Engineer: The target is a DUF7661 family protein from Enterobacterales.

Target sequence: MMVFNVFGRTIGVKAAESGWKLYRVDLTENKHSPLRGYVIPPDVELNDLTQWLDDIFHEMATAENSEVKHLK

Starting minibinder sequence: PSDEEILEMAKNKVIEVFNEFGLEKEGKEFAERLEYIFEVGKQTGKLSFVVSYLKKLIEILERYRKMGSKERLELFYINKAPADQEFIELLNQ

A model of the two together, with the target as the first chain:
Amino acid sequence: MMVFNVFGRTIGVKAAESGWKLYRVDLTENKHSPLRGYVIPPDVELNDLTQWLDDIFHEMATAENSEVKHLK
Amino acid sequence: PSDEEILEMAKNKVIEVFNEFGLEKEGKEFAERLEYIFEVGKQTGKLSFVVSYLKKLIEILERYRKMGSKERLELFYINKAPADQEFIELLNQ
Repeated sequence: MMVFNVFGRTIGVKAAESGWKLYRVDLTENKHSPLRGYVIPPDVELNDLTQWLDDIFHEMATAENSEVKHLK
Repeated sequence: PSDEEILEMAKNKVIEVFNEFGLEKEGKEFAERLEYIFEVGKQTGKLSFVVSYLKKLIEILERYRKMGSKERLELFYINKAPADQEFIELLNQ
């Protein structure tokens, strides 16, 4: 599972048959739970995931958390 | 421009771009949701966060318009529903 910092939120991304699945990740407790209602098709390349997450969640950006970063 | 003018600019941009791709119902619904989000921002004293979102949304929509893909715009709209709902919940905290 890939992990991103999305404007200060930890979001996990995992490939599945019908596209990419999103997860809320707690790195402190090493837990994750699915985020429902999001649809990212399988033809979105790995290099484009950062931009998709930025576009989807841009309302969450703050001066202190202004970027989407790939963590792992 | 005033905060209300920025709201009107964002709503007009949504309607224009979505109409160009035949997504008129979706554009109308999105514009109505932006009105609601703006009102929540006013009531919670967090209007500056909403205005920042609206300005960025205008830029994003222009990029999707230039991309020329109805499917990508439609997927963006689908994904914004849960993201906007979470934002509304945060504004009310």

Analyst: All structures and binding outcomes here are computed predictions, not measurements.

Engineer: The first candidate is Leu57→Gln. The binder's Leu57 only grazes the target's His58. Is predicted binding tighter, looser or the same?

Analyst: Looser, so the starting design remains the running best. Gln57 hydrogen-bonds to His58 and lies against it, but the binder's Phe87 loses contact with the target's Met60. The new bond may not repay the cost of taking a polar group out of water.

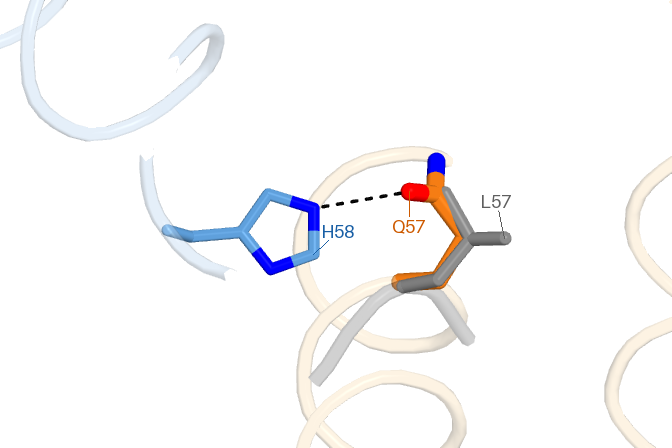
Leu57→Gln beside the target's His58, with the old side chain gray, the new one orange and target residues blue. Here and below, any dashes link polar atoms that lie close in one sampled model; a bond that most other predictions lack is treated as absent in the text.

Engineer: The binder's Glu86 forms a salt bridge with the target's Arg9 and rests on its Met60. What does Glu86→Asp do to predicted affinity?

Analyst: It lowers it. Asp86 only brushes the target's Arg9, Tyr38 and Met60, and the binder's Leu90 comes off Met60. Aspartate keeps the charge but is one carbon shorter, so reach probably matters.

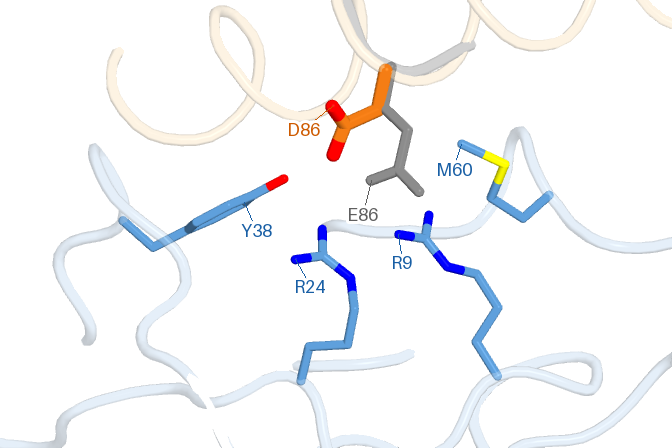
Glu86→Asp with the target's Arg9, Arg24, Tyr38 and Met60.

Engineer: The binder's Arg63 pairs with the target's Asp55, as Glu86 does with Arg9. How would you describe the impact of Arg63→Gln together with Glu86→Ile?

Analyst: Strongly negative for predicted binding, with no reliable placement on the target. Removing the charges behind both salt bridges is a plausible cause, though neither mutation can be blamed alone.

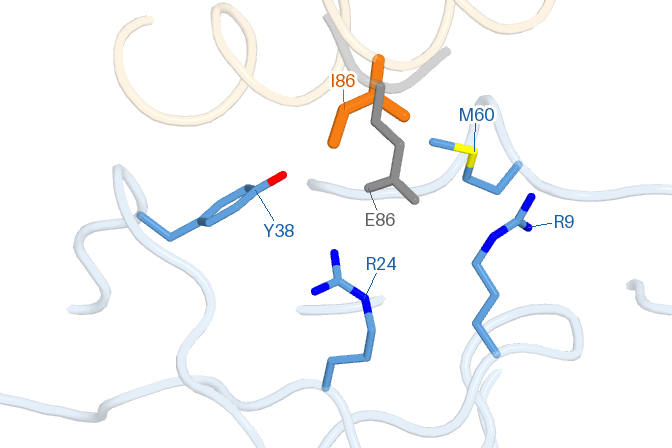
Glu86→Ile with the target's Arg9, Arg24, Tyr38 and Met60.

Engineer: The binder's Lys80 lies against the target's Ile56, hydrogen-bonds to its backbone and forms a salt bridge with the target's Glu59. What is the verdict on Lys80→His?

Analyst: Far looser in the prediction, and no convincing complex emerges. Histidine is shorter and mostly uncharged, so it probably cannot replace lysine's long stem and positive tip.

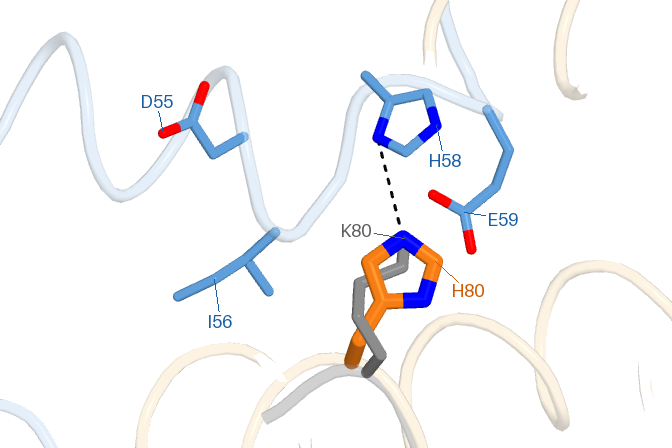
Lys80→His with the target's Asp55, Ile56, His58 and Glu59.

Engineer: The binder's Tyr64 hydrogen-bonds to the target's Asp55, and its Phe87 sits on the target's Glu59 and Met60. What do Tyr64→Phe and Phe87→Glu together do to affinity?

Analyst: They are predicted to lower it sharply, leaving the bound arrangement uncertain. One removes a hydrogen-bonding hydroxyl, and the other puts a negative charge near Glu59. Either or both could be responsible.

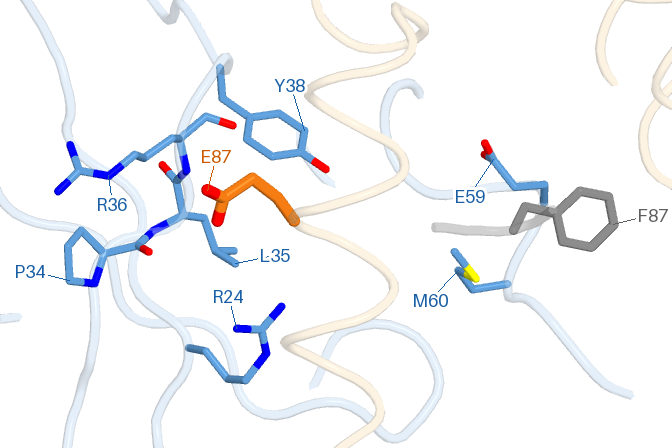
Phe87→Glu, laid onto the earlier design's pose, with target residues including Tyr38, Glu59 and Met60.

Engineer: The binder's Ala83 touches the target's Ile56, and its backbone hydrogen-bonds to the target's Tyr38. What impact does Ala83→Asp have?

Analyst: A very negative one on modelled binding. The binder finds no dependable position. Alanine probably fits a tight, greasy spot where a larger, charged group is hard to bury.

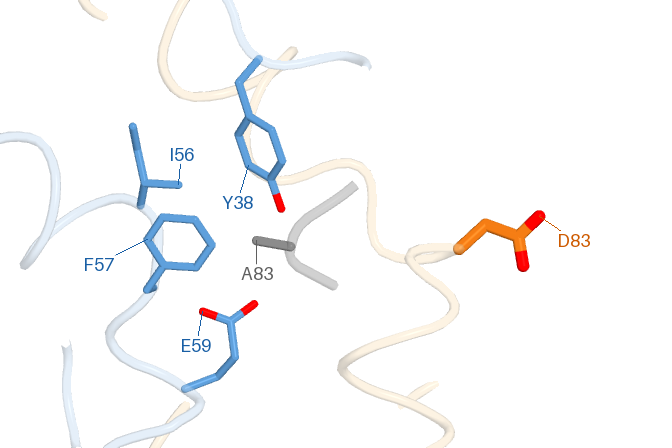
Ala83→Asp, laid onto the earlier design's pose, with the target's Tyr38, Ile56, Phe57 and Glu59.

Engineer: Lys80→Val replaces the binder lysine that engages the target's Ile56 and Glu59. Tighter, looser or the same?

Analyst: Much looser, by prediction, with no trustworthy complex to inspect. Valine is short and has no polar tip. Taken with histidine, this suggests that the position needs length and positive charge.

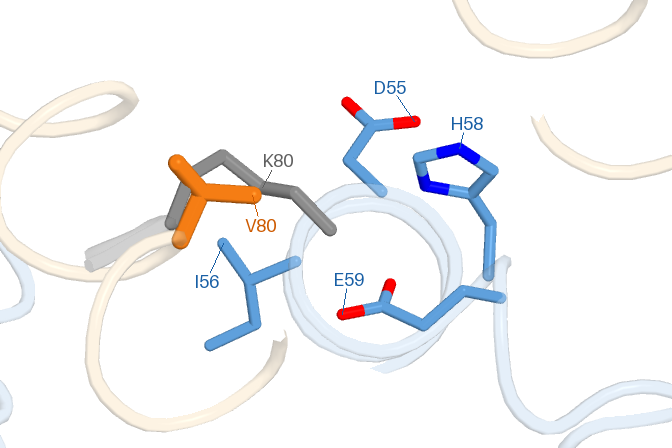
Lys80→Val with the target's Asp55, Ile56, His58 and Glu59.

Engineer: The binder's Asn79 nestles against the target's Tyr38, Val39 and Ile56 and hydrogen-bonds to the Val39 backbone. How does Asn79→Trp change affinity?

Analyst: Computed affinity falls. Trp79 keeps those contacts and also reaches the target's Leu22, Ile40, Trp52 and Phe57. However, the binder's Ala83 loses its bond to Tyr38 and its contact with Ile56, and the binder's Pro82 leaves the target's Gly37. The bulky ring seems to gain contacts at its neighbors' expense.

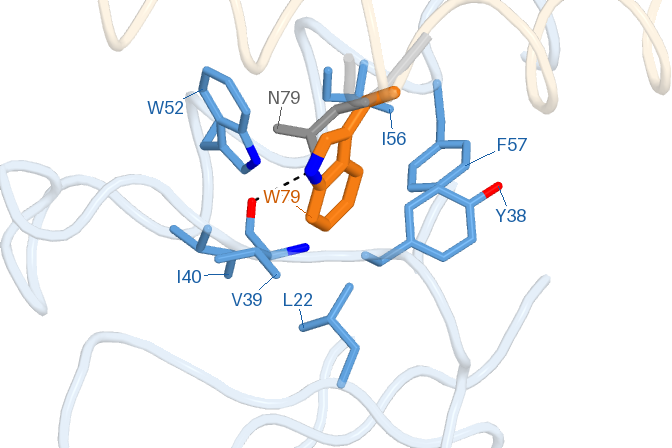
Asn79→Trp with the target's Leu22, Tyr38, Val39, Ile40, Trp52, Ile56 and Phe57.

Engineer: The binder's Pro82 rests on the target's loop at Gly37 and Tyr38. How would you describe the effect of Pro82→Tyr?

Analyst: Negative for predicted binding. Tyr82 touches the same residues, and the binder's Tyr64 gains contact with the target's Trp52, so the contacts do not explain the decline.

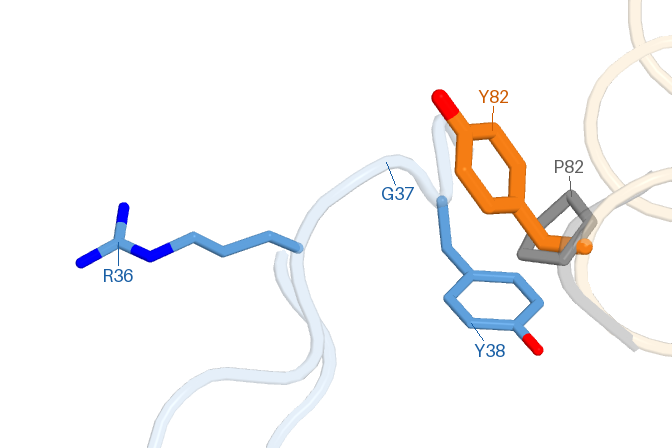
Pro82→Tyr with the target's Arg36, Gly37 and Tyr38.

Engineer: The binder's Phe76 lies against the target's Asp55. Your verdict on Phe76→Leu?

Analyst: Far tighter in the prediction, and this candidate becomes the running best. Leu76 itself only skims the target's Ile56. In the binder's third helix, though, Lys56 gains a salt bridge to the target's Asp54, while Arg63 and Tyr64 settle against the target's Gln51 and Asp55, respectively. Some packing is lost at binder positions 79, 82 and 83. Removing a bulky ring from beside Asp55 may let the third helix seat better.

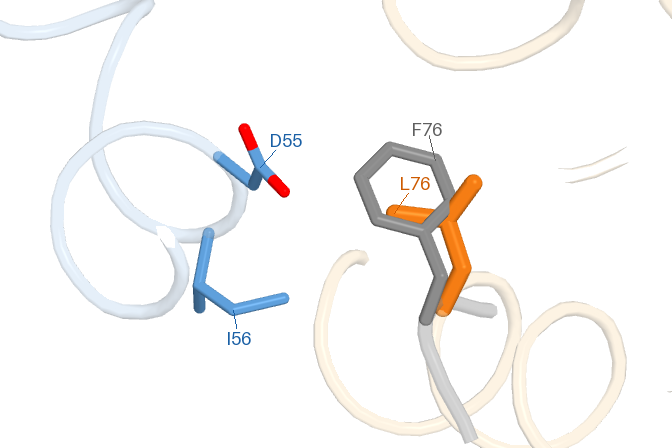
Phe76→Leu with the target's Asp55 and Ile56.

Engineer: With Leu76 carried forward, the next mutation is Asp84→His. The binder's Asp84 hydrogen-bonds through its backbone to the target's Glu59, with their negative charges close together. What happens to affinity?

Analyst: It is predicted to rise, and His84 joins the running best. Histidine lies against Glu59 and hydrogen-bonds to it, although the binder's Lys56 loses its new salt bridge. Relief of charge repulsion is the likely benefit.

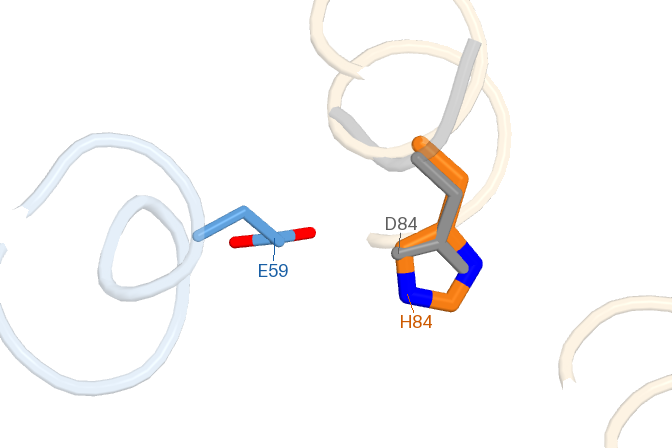
Asp84→His with the target's Glu59.

Engineer: The binder's Ile78 makes only glancing contact with the target's Gly37. What is the impact of Ile78→Leu?

Analyst: Negative for computed binding. Leu78 has no lasting contact with the target, and the binder's Arg72 stops resting on the target's Asp43. The effect may be indirect, as the contacts offer no clear cause.

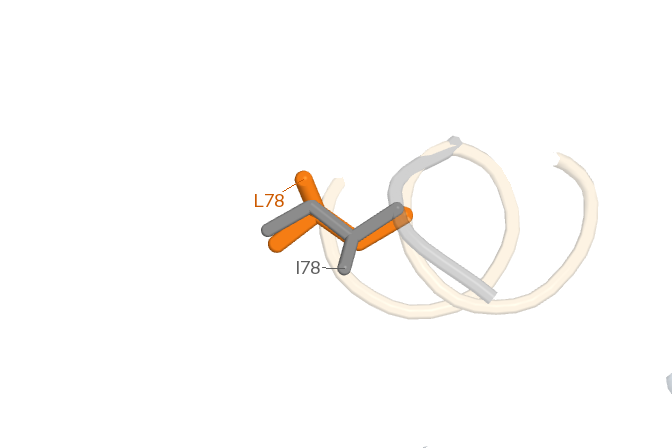
Ile78→Leu, with no target residue near enough to be drawn.

Engineer: Phe87→Leu replaces the binder's ring over the target's Glu59 and Met60. Is binding tighter, looser or unchanged?

Analyst: It is expected to be far looser. Leu87 still touches both residues, and the binder's Phe49 now reaches Met60, so the contacts alone do not account for it. A flat aromatic ring may cover this patch better than a branched chain.

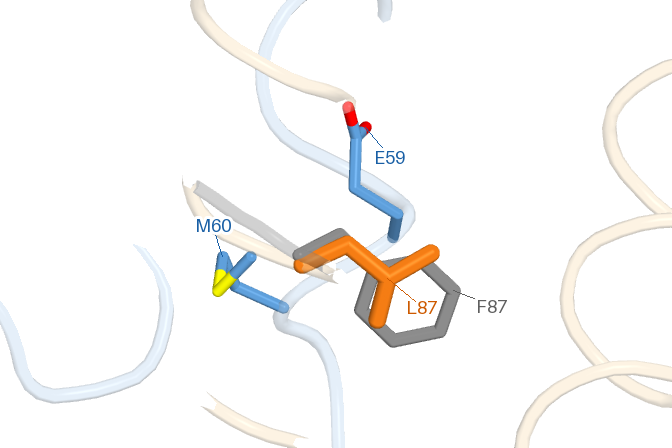
Phe87→Leu with the target's Glu59 and Met60.

Engineer: Another candidate combines Phe18→Tyr and Phe87→Tyr. The binder's Phe18, in its first helix, has no regular target contact, while Phe87 covers that same patch. What does the pair do to affinity?

Analyst: It raises predicted affinity, and both enter the running best. Tyr87 stays on the target's Glu59 and Met60, and Tyr18 still has no steady partner. The binder's Arg72 and Leu75 gain contact with the target's Trp52, and its Ile60 shifts from the target's Asp55 to His58, while contacts with the target's Gln51 and Pro42 lapse. This fits an aromatic preference at 87, but neither mutation can take the credit alone.

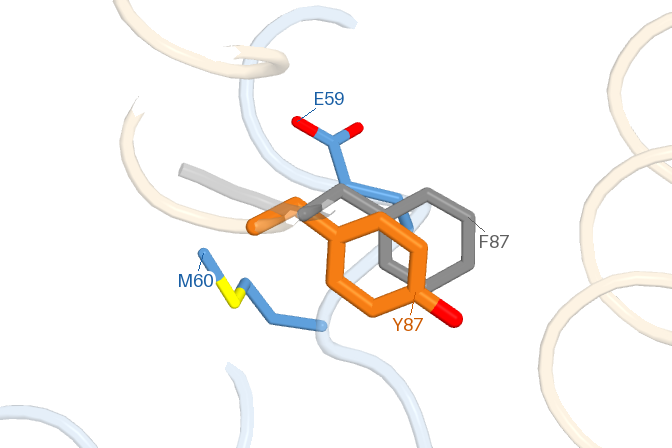
Phe87→Tyr with the target's Glu59 and Met60.

Engineer: The binder's Asn79 now touches the target's Tyr38 and Ile56 and still bonds to its Val39 backbone. How would you describe the impact of Asn79→Phe?

Analyst: Strongly negative for modelled binding. Phe79 meets the target's Gly37, Tyr38, Trp52 and Ile56, but the backbone bond disappears and the binder's Leu75 comes off Val39. As with tryptophan, a large ring seems to suit this site less than a small polar group.

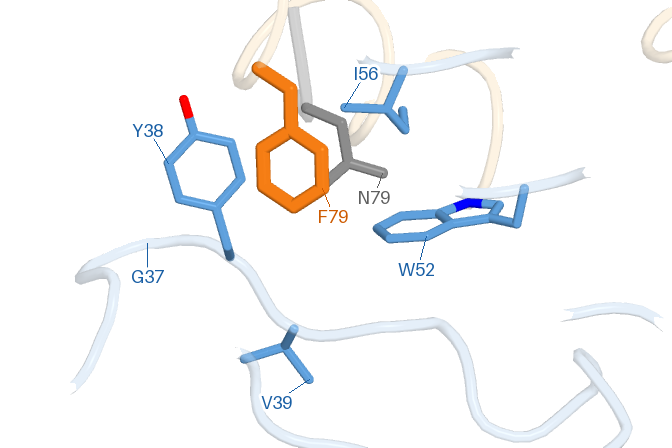
Asn79→Phe with the target's Gly37, Tyr38, Val39, Trp52 and Ile56.

Engineer: The binder's Lys56 and Ile60 both lean on the target's His58. What is the verdict on Lys56→Leu with Ile60→Leu?

Analyst: Far looser, by prediction. Leu56 stays on His58, but Leu60 moves to the target's Asp55. The binder's Tyr53 loses His58, and its Arg72 and Leu75 leave the target's Trp52. New contacts with the target's Pro41, Pro42 and Asp43 apparently do not compensate, and the two mutations' effects cannot be separated.

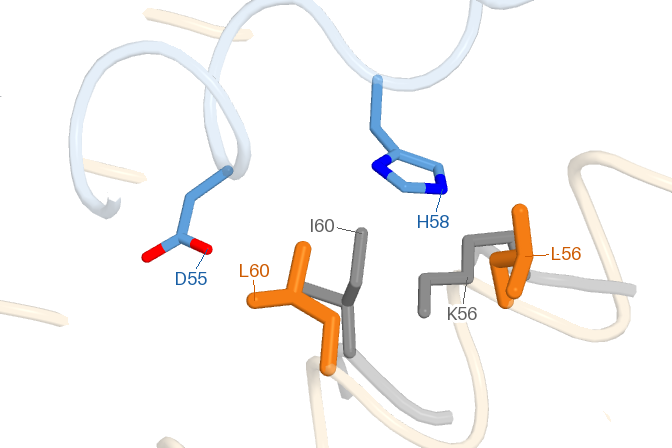
Lys56→Leu and Ile60→Leu with the target's Asp55 and His58.

Engineer: Which design is best overall?

Analyst: The one carrying Phe18→Tyr, Phe76→Leu, Asp84→His and Phe87→Tyr. It is predicted to bind far better than the start, with a confidently modelled interface.

Final sequence: PSDEEILEMAKNKVIEVYNEFGLEKEGKEFAERLEYIFEVGKQTGKLSFVVSYLKKLIEILERYRKMGSKERLELLYINKAPAHQEYIELLNQ

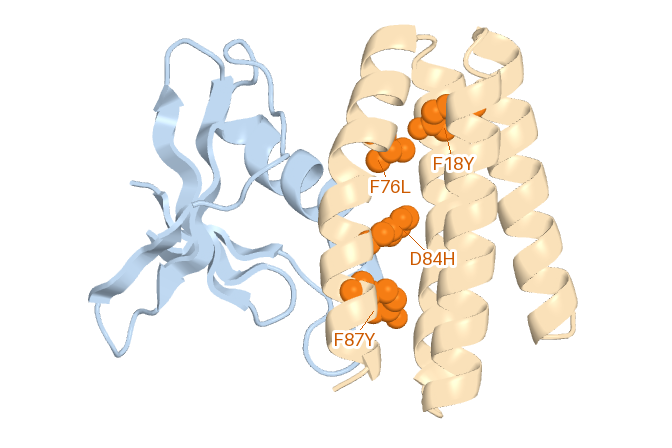
The whole final complex, with the target pale blue, the binder pale orange and side chains that differ from the start as orange spheres.

Engineer: What does this target want from a binder?

Analyst: The predictions favor an interface carried by the binder's third and fourth helices. On the fourth, they favor long charged side chains: Lys80 for the target's Glu59 and nearby backbone, and Glu86 for its Arg9 and Arg24. Small residues suit the area around the target's Tyr38 and Ile56, namely polar Asn79, Pro82 and Ala83. Binder position 87 prefers an aromatic ring over the target's Glu59 and Met60, position 76 prefers leucine to phenylalanine, and position 84 prefers histidine to a negative charge.

On the third helix, the best design keeps Arg63 and Tyr64 bonded to the target's Asp55, and Tyr53, Lys56 and Ile60 against its His58. Support for these is less direct, resting on contacts and paired mutations.

The predictions argue against shortening the binder's charged side chains at 80 and 86, placing an acid at 83 or 84, or putting large rings at 79 or 82. Even a conservative swap such as Ile78→Leu can cost predicted affinity, and extra contacts do not guarantee a gain.